Designing a minibinder against a Ras-associating domain-containing protein

A binder at this site must cover a surface where leucines, isoleucines and a tryptophan lie among charged residues, and so must shield hydrophobic groups from water without burying charges unpaired. The target was a Ras-associating domain-containing protein from Obtectomera, possibly a single domain of it, and the binder was a helical protein of 70 residues.

Target sequence: MSLCQMIVRVWCESGAGWAPTHVPVTPHTTCRDVLDCCREPGDEPCLLLSVHSQHGVHVLRDTELPLEVASALGPDVQFVLKYVDEGEWKNMLLFIIINKIILQKL

Starting binder: NLKEDIKIIKDFAKEDPELFKEILEEAIELVEIKNERMGGKMSKKEKIIFLIELIAAVIEEIKKIQKELQ

Co-folded model of the target and the binder:
């Protein structure tokens, strides 16, 4: 019954760099489910991002559905798991804002 | 210094109200996501302080980038 072809690739940072994790999903699987599946055990805050060359970077809310995000944005979308310590919240906001500015100028 | 951060924010909001609106909207979303990831433990006061510090720091970086592009 599961549609095994429904796989979301999530880029996760490790000590050796970025590596893909492939997460089997259904149309009801939430971004929280995917985040929990991909993250290392622990309390460190992390974010699930969608990255697209034309639509920019978005922080996905727990209740969003990754298959709907992928359908809406198309096959070029990349999902990224990013851990955020206290210093990284500033960098994340800056990254989001700079991407908005660049996309508005194109 | 919270007073200094508030001044930075107020001045920037007058200088570039449209970009400030974008920064504020995204910052509010990030604070709520941070709160969700911390189990919903942030008080209203903690959220406001974090928001002020976050926005002021980003405004300073944006101004630095804008100056370098002159």
């Amino acid at each position: 019954m599961s549609l095994c072809q429904m796989i979301v690739r999530v880029w996760c940072e490790s000590g050796a760099g970025w590596a893909p994790t492939h997460v089997p999903v259904t149309p009801h699987t939430t971004c929280r489910d995917v985040l929990d599946c991909c993250r290392e055990p622990g309390d460190e805050p992390c974010l699930l991002l969608s990255v697209h060359s034309q639509h920019g970077v978005h922080v996905l809310r727990d209740t969003e559905l990754p298959l709907e995000v992928a359908s809406a944005l198309g096959p070029d979308v990349q999902f990224v798991l990013k851990y955020v310590d206290e210093g990284e919240w500033k960098n994340m906001l800056l990254f989001i804002i700079i991407n908005k500015i660049i996309l508005q100028k194109l | 210094n919270l007073k200094e951060d508030i001044k930075i924010i107020k001045d920037f909001a007058k200088e570039d109200p449209e970009l400030f609106k974008e920064i504020l909207e995204e910052a509010i979303e990030l604070v709520e996501i941070k709160n969700e990831r911390m189990g919903g433990k942030m008080s209203k006061k903690e959220k406001i302080i974090f928001l002020i510090e976050l926005i002021a720091a980003v405004i300073e970086e944006i101004k630095k980038i804008q100056k370098e592009l002159q």

All structures and binding effects described here were computed, not measured. Each design was made by changing the best binder so far, called the reference, and was compared with it. The starting binder met the target through helices 2 and 3.

The first design changed K to Y at position 34, R to E at position 37 and L to M at position 54, and it underperformed in silico. It had no reliable placement on the target. Binder K34 and R37 had formed salt bridges with target E86 and D62 respectively, so both pairings were removed, and the new glutamate may have repelled D62.

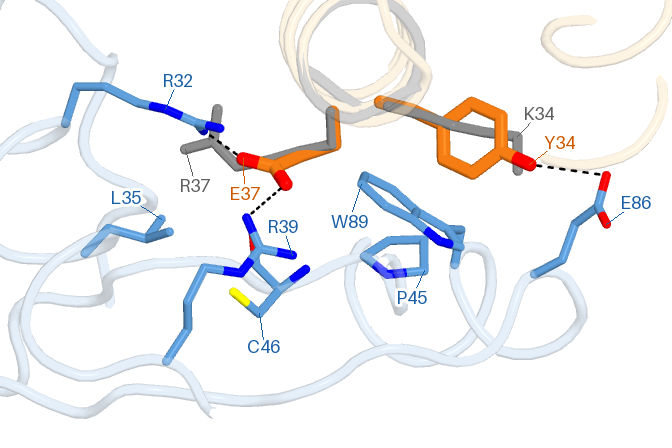
R to E at position 37 and K to Y at position 34 (old side chains gray, new orange), with target C46, E86 and W89 in blue. These views use one predicted model apiece and draw its polar contacts as dashes; the discussion ignores those that don't recur across predictions.

With L to E at position 54, E to V at position 61 and I to L at position 62, all in helix 3, predicted binding was weaker. Binder L54 had rested against target W89, K90 and L93. Glutamate kept only K90, adding a hydrogen bond to its backbone that probably did not repay the lost hydrophobic contact.

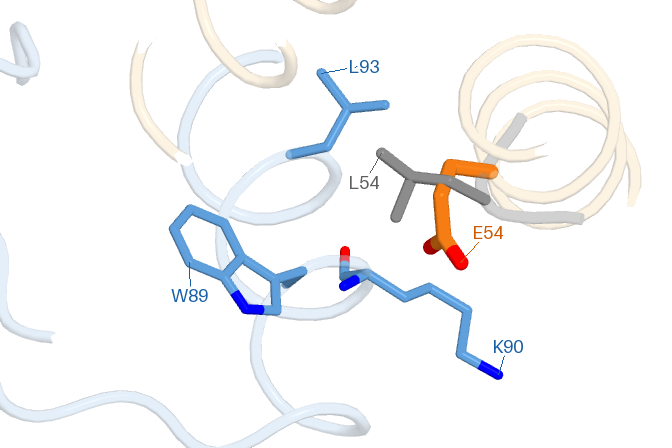
L to E at position 54, beside target W89, K90 and L93.

Changing L to A at position 30, I to N at position 33 and I to R at position 62 made the modelled interface deteriorate, leaving the binding mode uncertain. Binder L30 had covered target W89, M92 and L93, while I33 met target V59. A small alanine and a polar asparagine would be expected to cover these poorly.

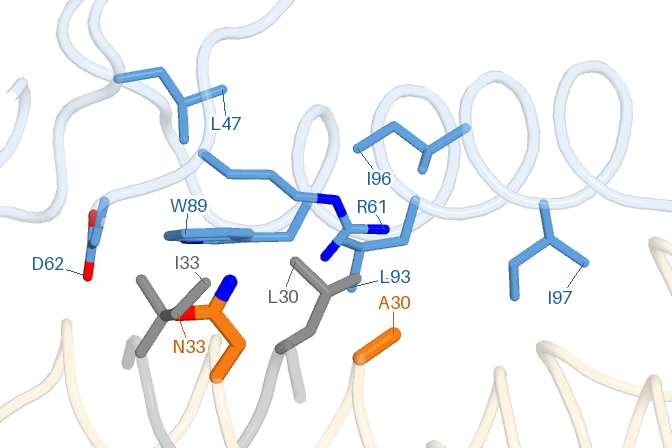
L to A at position 30 and I to N at position 33, near target R61, W89 and L93.

A design with E to L at position 22, L to I at position 30 and K to V at position 34 underperformed badly in silico. No dependable complex emerged. The changes removed the charges that had paired with target K100 and E86, and put beta-branched residues, which tend to favor helices less, into helix 2.

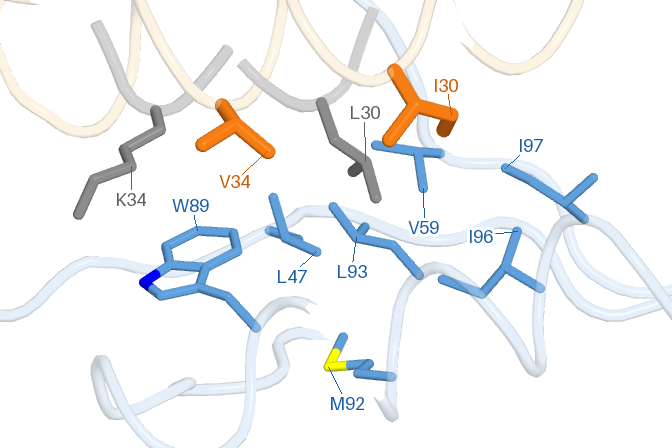
L to I at position 30 and K to V at position 34, near target W89, M92 and L93.

Predicted binding was much weaker after A to V at position 27, L to I at position 30 and R to Q at position 37. The new contacts could not be established. Binder R37 had reached both target D62 and the backbone of target C46; glutamine can donate hydrogen bonds, but it is shorter and cannot form a salt bridge.

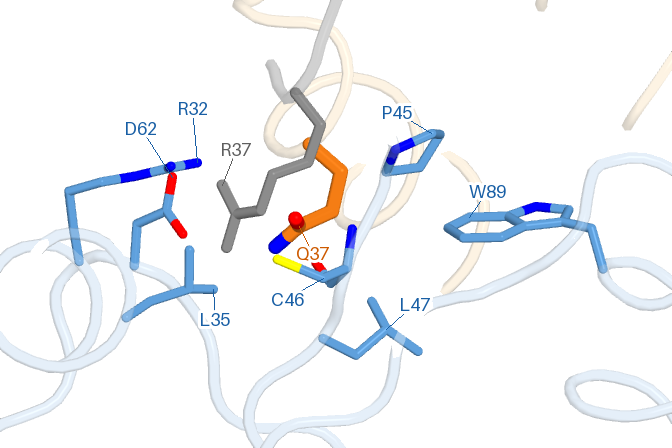
R to Q at position 37, with target C46, D62 and W89.

With E to D at position 22, K to A at position 34 and E to K at position 60, the modelled interface improved greatly. The binder shifted, and its residue 22 traded a salt bridge with target K100 for one with K105. Binder A34 stayed against target W89 without the bridge to E86, and residue 60 had no lasting contact before or after. Binder L19 moved onto target K105, I23 onto target I101 and L30 onto target V59. Shorter side chains may have allowed this reseating, though no change was tested alone. All three were carried into the new reference.

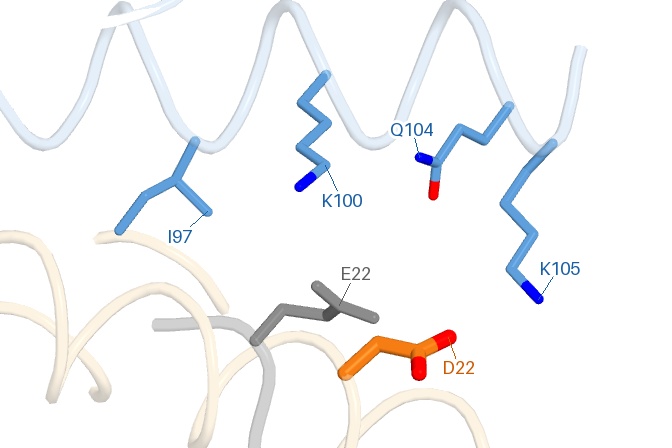
E to D at position 22, with target K100, Q104 and K105.

The next design changed E to D at position 26, L to K at position 30 and E to K at position 53, and predicted binding was far weaker. It could not be placed with confidence. Binder L30 had nestled among target V59, L93, I96 and I97, an unlikely home for a charge, and binder E53 had paired with target K90, which lysine would probably repel.

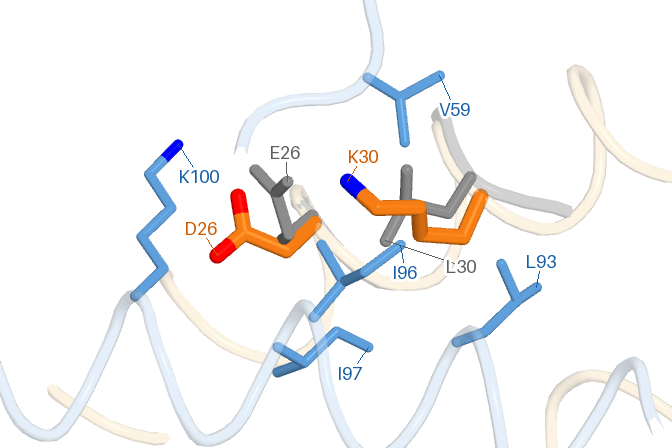
L to K at position 30 and E to D at position 26, overlaid on the reference pose, with target L93, I97 and K100.

After A to Y at position 34, L to N at position 54 and I to W at position 62, the modelled interface deteriorated sharply. Binder L54 had spanned target L93, L94 and I97, whereas asparagine reached only L93. That loss may have mattered, even though the tyrosine still met target W89 and the tryptophan added target I98.

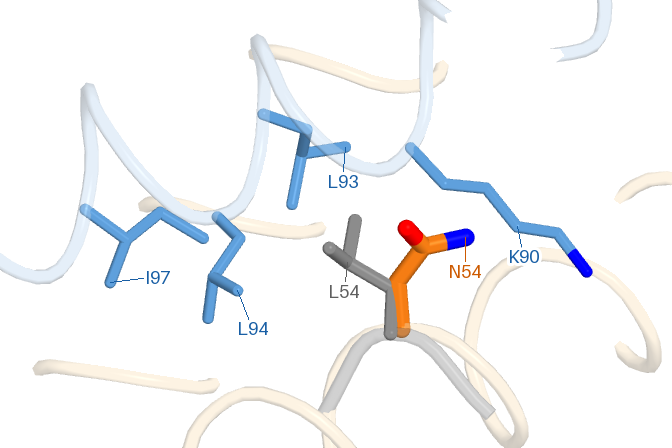
L to N at position 54, facing target L93, L94 and I97.

Changing D to N at position 5, V to A at position 58 and Q to R at position 66 left predicted binding about the same. Binder V58 had pressed against target L94 and I97, which alanine only grazed. Perhaps in compensation, binder L19 gained target I101 and binder I62 gained target I98. The other changed positions had little or no contact, and the reference was kept.

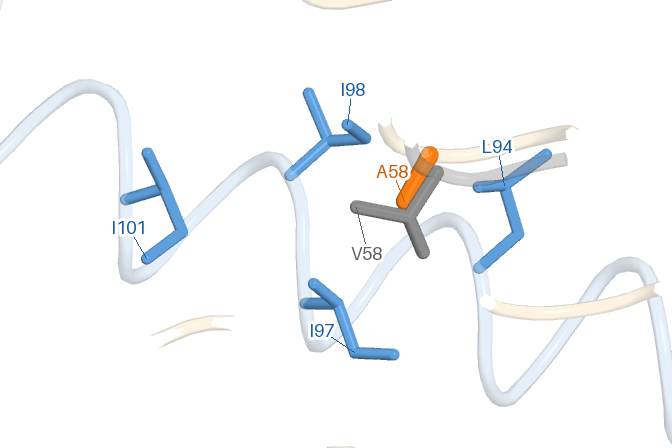
V to A at position 58, with target L94, I97 and I98.

A design with N to A at position 35, I to L at position 48 and V to A at position 58 outperformed the reference in silico and replaced it. Binder A58 again sat lightly on the target, and L19 and I62 made the same gains as in the previous design, so the contacts do not explain the different outcome. Positions 35 and 48 had no steady partner on the target; alanine and leucine may have stabilized the binder's own helices.

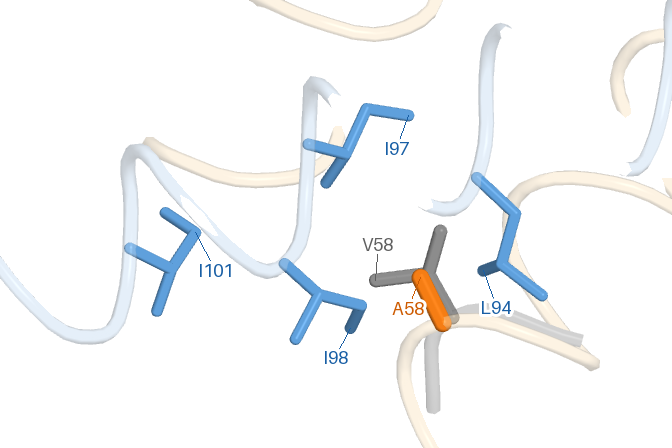
V to A at position 58, near target L94, I97, I98 and I101.

Predicted binding became much weaker with E to D at position 29, F to A at position 50 and I to V at position 65. Binder D29 kept the bridge to target R61, and V65 still met target I102. The ring of binder F50 had covered target W89, K90 and L93, but alanine retained only W89, making this a plausible source of the loss.

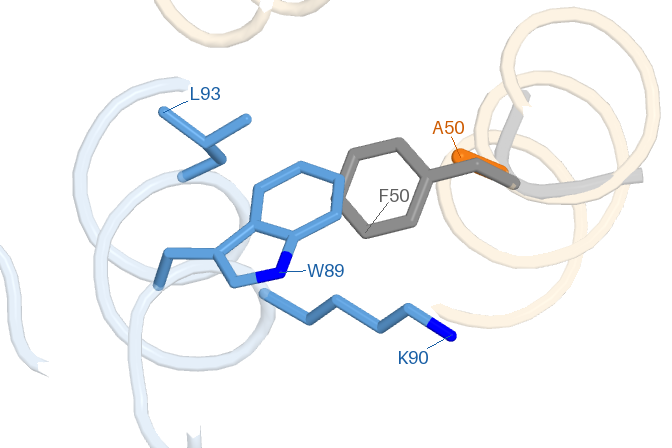
F to A at position 50, beside target W89, K90 and L93.

Reverting D to E at position 22, A to K at position 34 and A to V at position 58 gave a design that underperformed in silico. Binder residue 22 lost its bridge to target K105 and merely brushed Q104, while the lysine met target W89 without recovering E86. Valine regained target L94 and I97, but binder I62 left target I98.

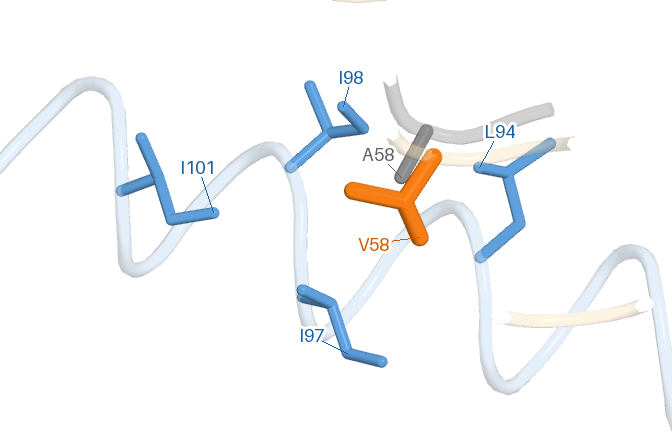
A to V at position 58, with target L94, I97 and I98.

With L to M at position 30, I to M at position 33 and E to P at position 61, the modelled interface deteriorated markedly. Binder residue 30 lost target V59, residue 33 lost target R61, and binder R37 no longer bonded to the target C46 backbone. Proline still touched target I98 but, lacking a backbone amide hydrogen, may have distorted helix 3.

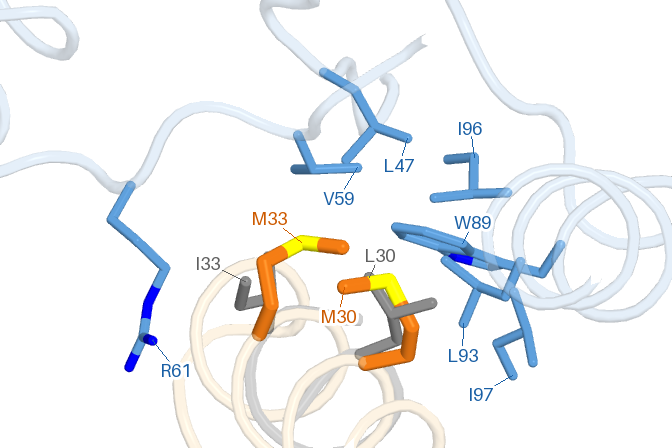
L to M at position 30 and I to M at position 33, near target V59, R61 and L93.

The combination of L to W at position 30, E to Y at position 53 and L to F at position 54 underperformed by a wide margin in silico. Its position on the target was unresolved. The rings may have been too bulky where the leucines had fitted against target L93 and I97, and tyrosine removed the charge facing target K90.

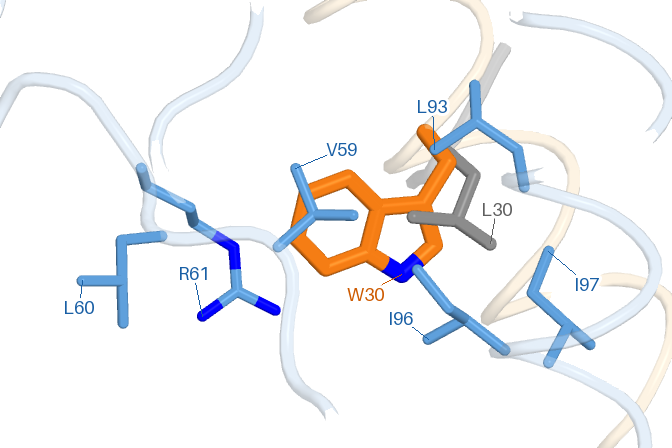
L to W at position 30, among target V59, L93, I96 and I97.

Changing E to D at position 26, L to F at position 54 and A to G at position 58 made predicted binding far weaker. Binder D26 and F54 kept their predecessors' partners, but packing was lost elsewhere at target V59, R61 and I101. The ring may have nudged the binder aside, or glycine may have loosened helix 3.

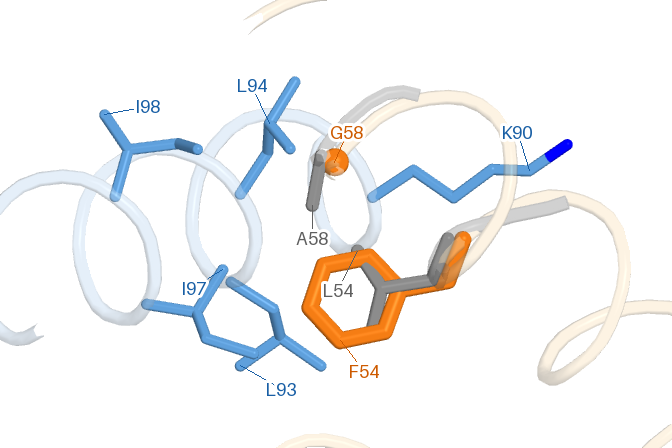
L to F at position 54 and A to G at position 58, facing target L93, L94 and I97.

The modelled interface deteriorated greatly after A to I at position 27, R to S at position 37 and E to F at position 61. There was no trustworthy arrangement to inspect. Serine was probably too short to replace binder R37, which had linked target C46, D62 and W89 despite lying near the positive target R32.

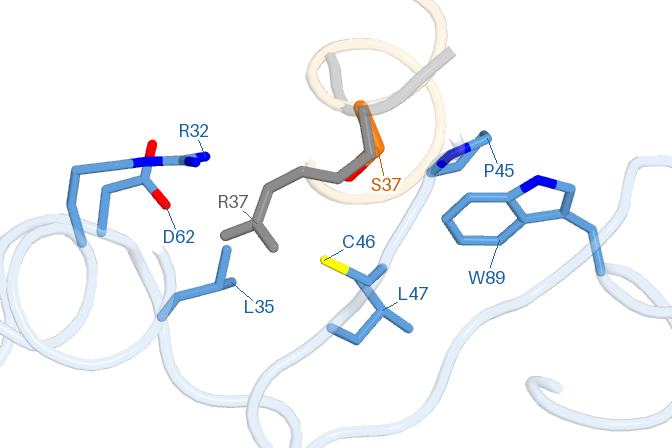
R to S at position 37, with target R32, C46, D62 and W89.

A design with D to E at position 11, D to I at position 22 and L to M at position 30 underperformed heavily in silico. Binder residue 11 stayed off the interface, and methionine kept the leucine's partners. Isoleucine still lay against target K105 but could not pair with its charge, a likely cost, and binder L19 lost target I101.

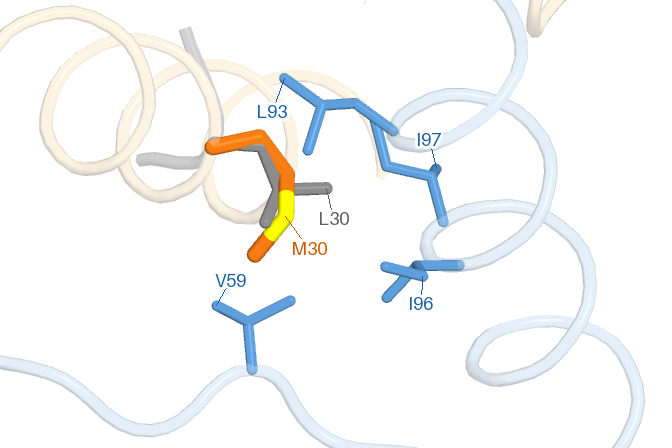
L to M at position 30, among target V59, L93, I96 and I97.

Predicted binding was much weaker with D to V at position 22, R to L at position 37 and E to Q at position 53. The valine lay on target I101 and K105, and the leucine on target L47 and W89. This packing apparently could not replace the salt bridges to target K105, D62 and K90 and the hydrogen bond to C46.

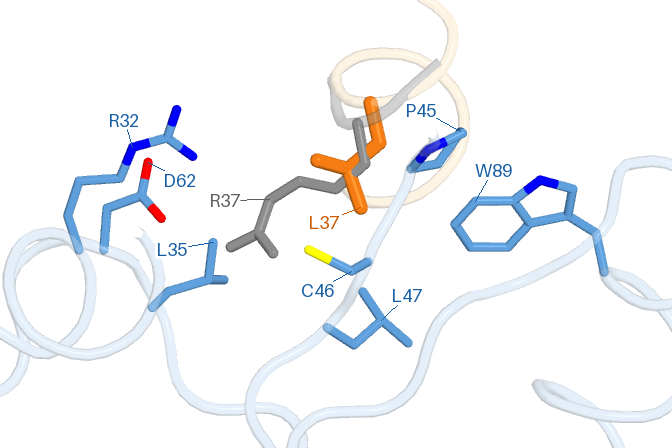
R to L at position 37, with target C46, L47, D62 and W89.

With E to A at position 26, L to F at position 54 and A to I at position 58, the modelled interface deteriorated severely, and no binding mode was clear. Alanine removed the charge paired with target K100, while the larger helix 3 residues may have crowded target L94 and I97.

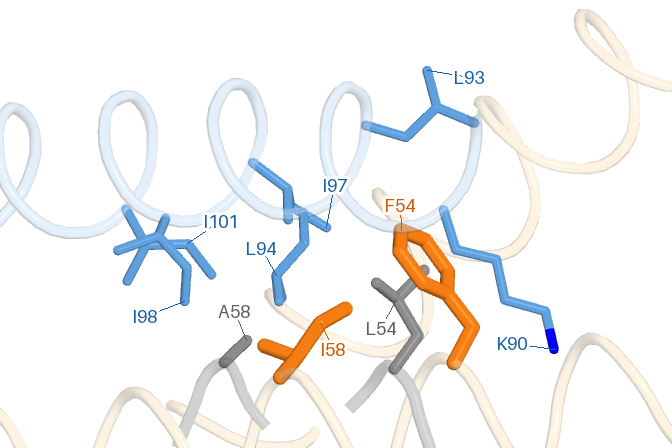
L to F at position 54 and A to I at position 58, near target L93, L94 and I97.

The best design combined E to D at position 22, K to A at position 34 and E to K at position 60 with the later N to A at position 35, I to L at position 48 and V to A at position 58. It far outperformed the starting binder in silico, and its interface was predicted with confidence.

Final binder: NLKEDIKIIKDFAKEDPELFKDILEEAIELVEIAAERMGGKMSKKEKLIFLIELIAAAIKEIKKIQKELQ

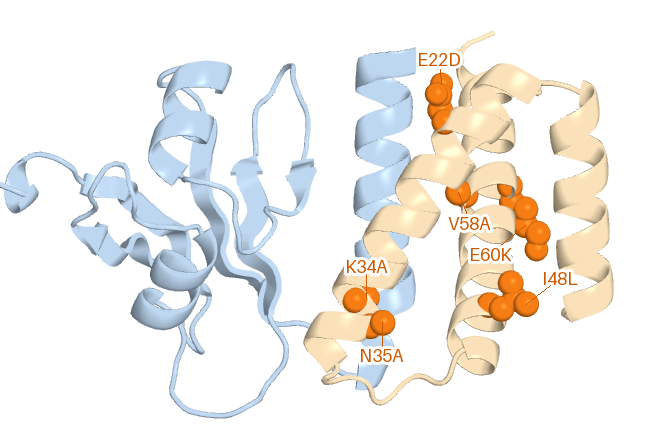
The final complex, with the target pale blue, the binder pale orange and side chains that differ from the start as orange spheres.

For this target, the predictions favored a closely fitted hydrophobic face along the target helix running through W89 to I102. Binder L30 and L54 formed its center over target L93 and I97, supported by aromatic F50 and by L19, I23, I33, I62 and I65. Small alanines suited positions 34 and 58. Around this face the predictions favored complementary charges: binder D22, E26, E29 and E53 against target K105, K100, R61 and K90 respectively, and a long, positive R37 reaching target D62 and the C46 backbone.

Because changes always came in groups, preferences at single positions remain inferences. Still, every design that replaced binder L30, R37 or L54 underperformed in silico, even when a leucine gave way to another hydrophobic residue. The predictions argued against polar or aromatic residues at those leucines, trimming F50, removing or reversing the surrounding charges, and putting proline or glycine into helix 3.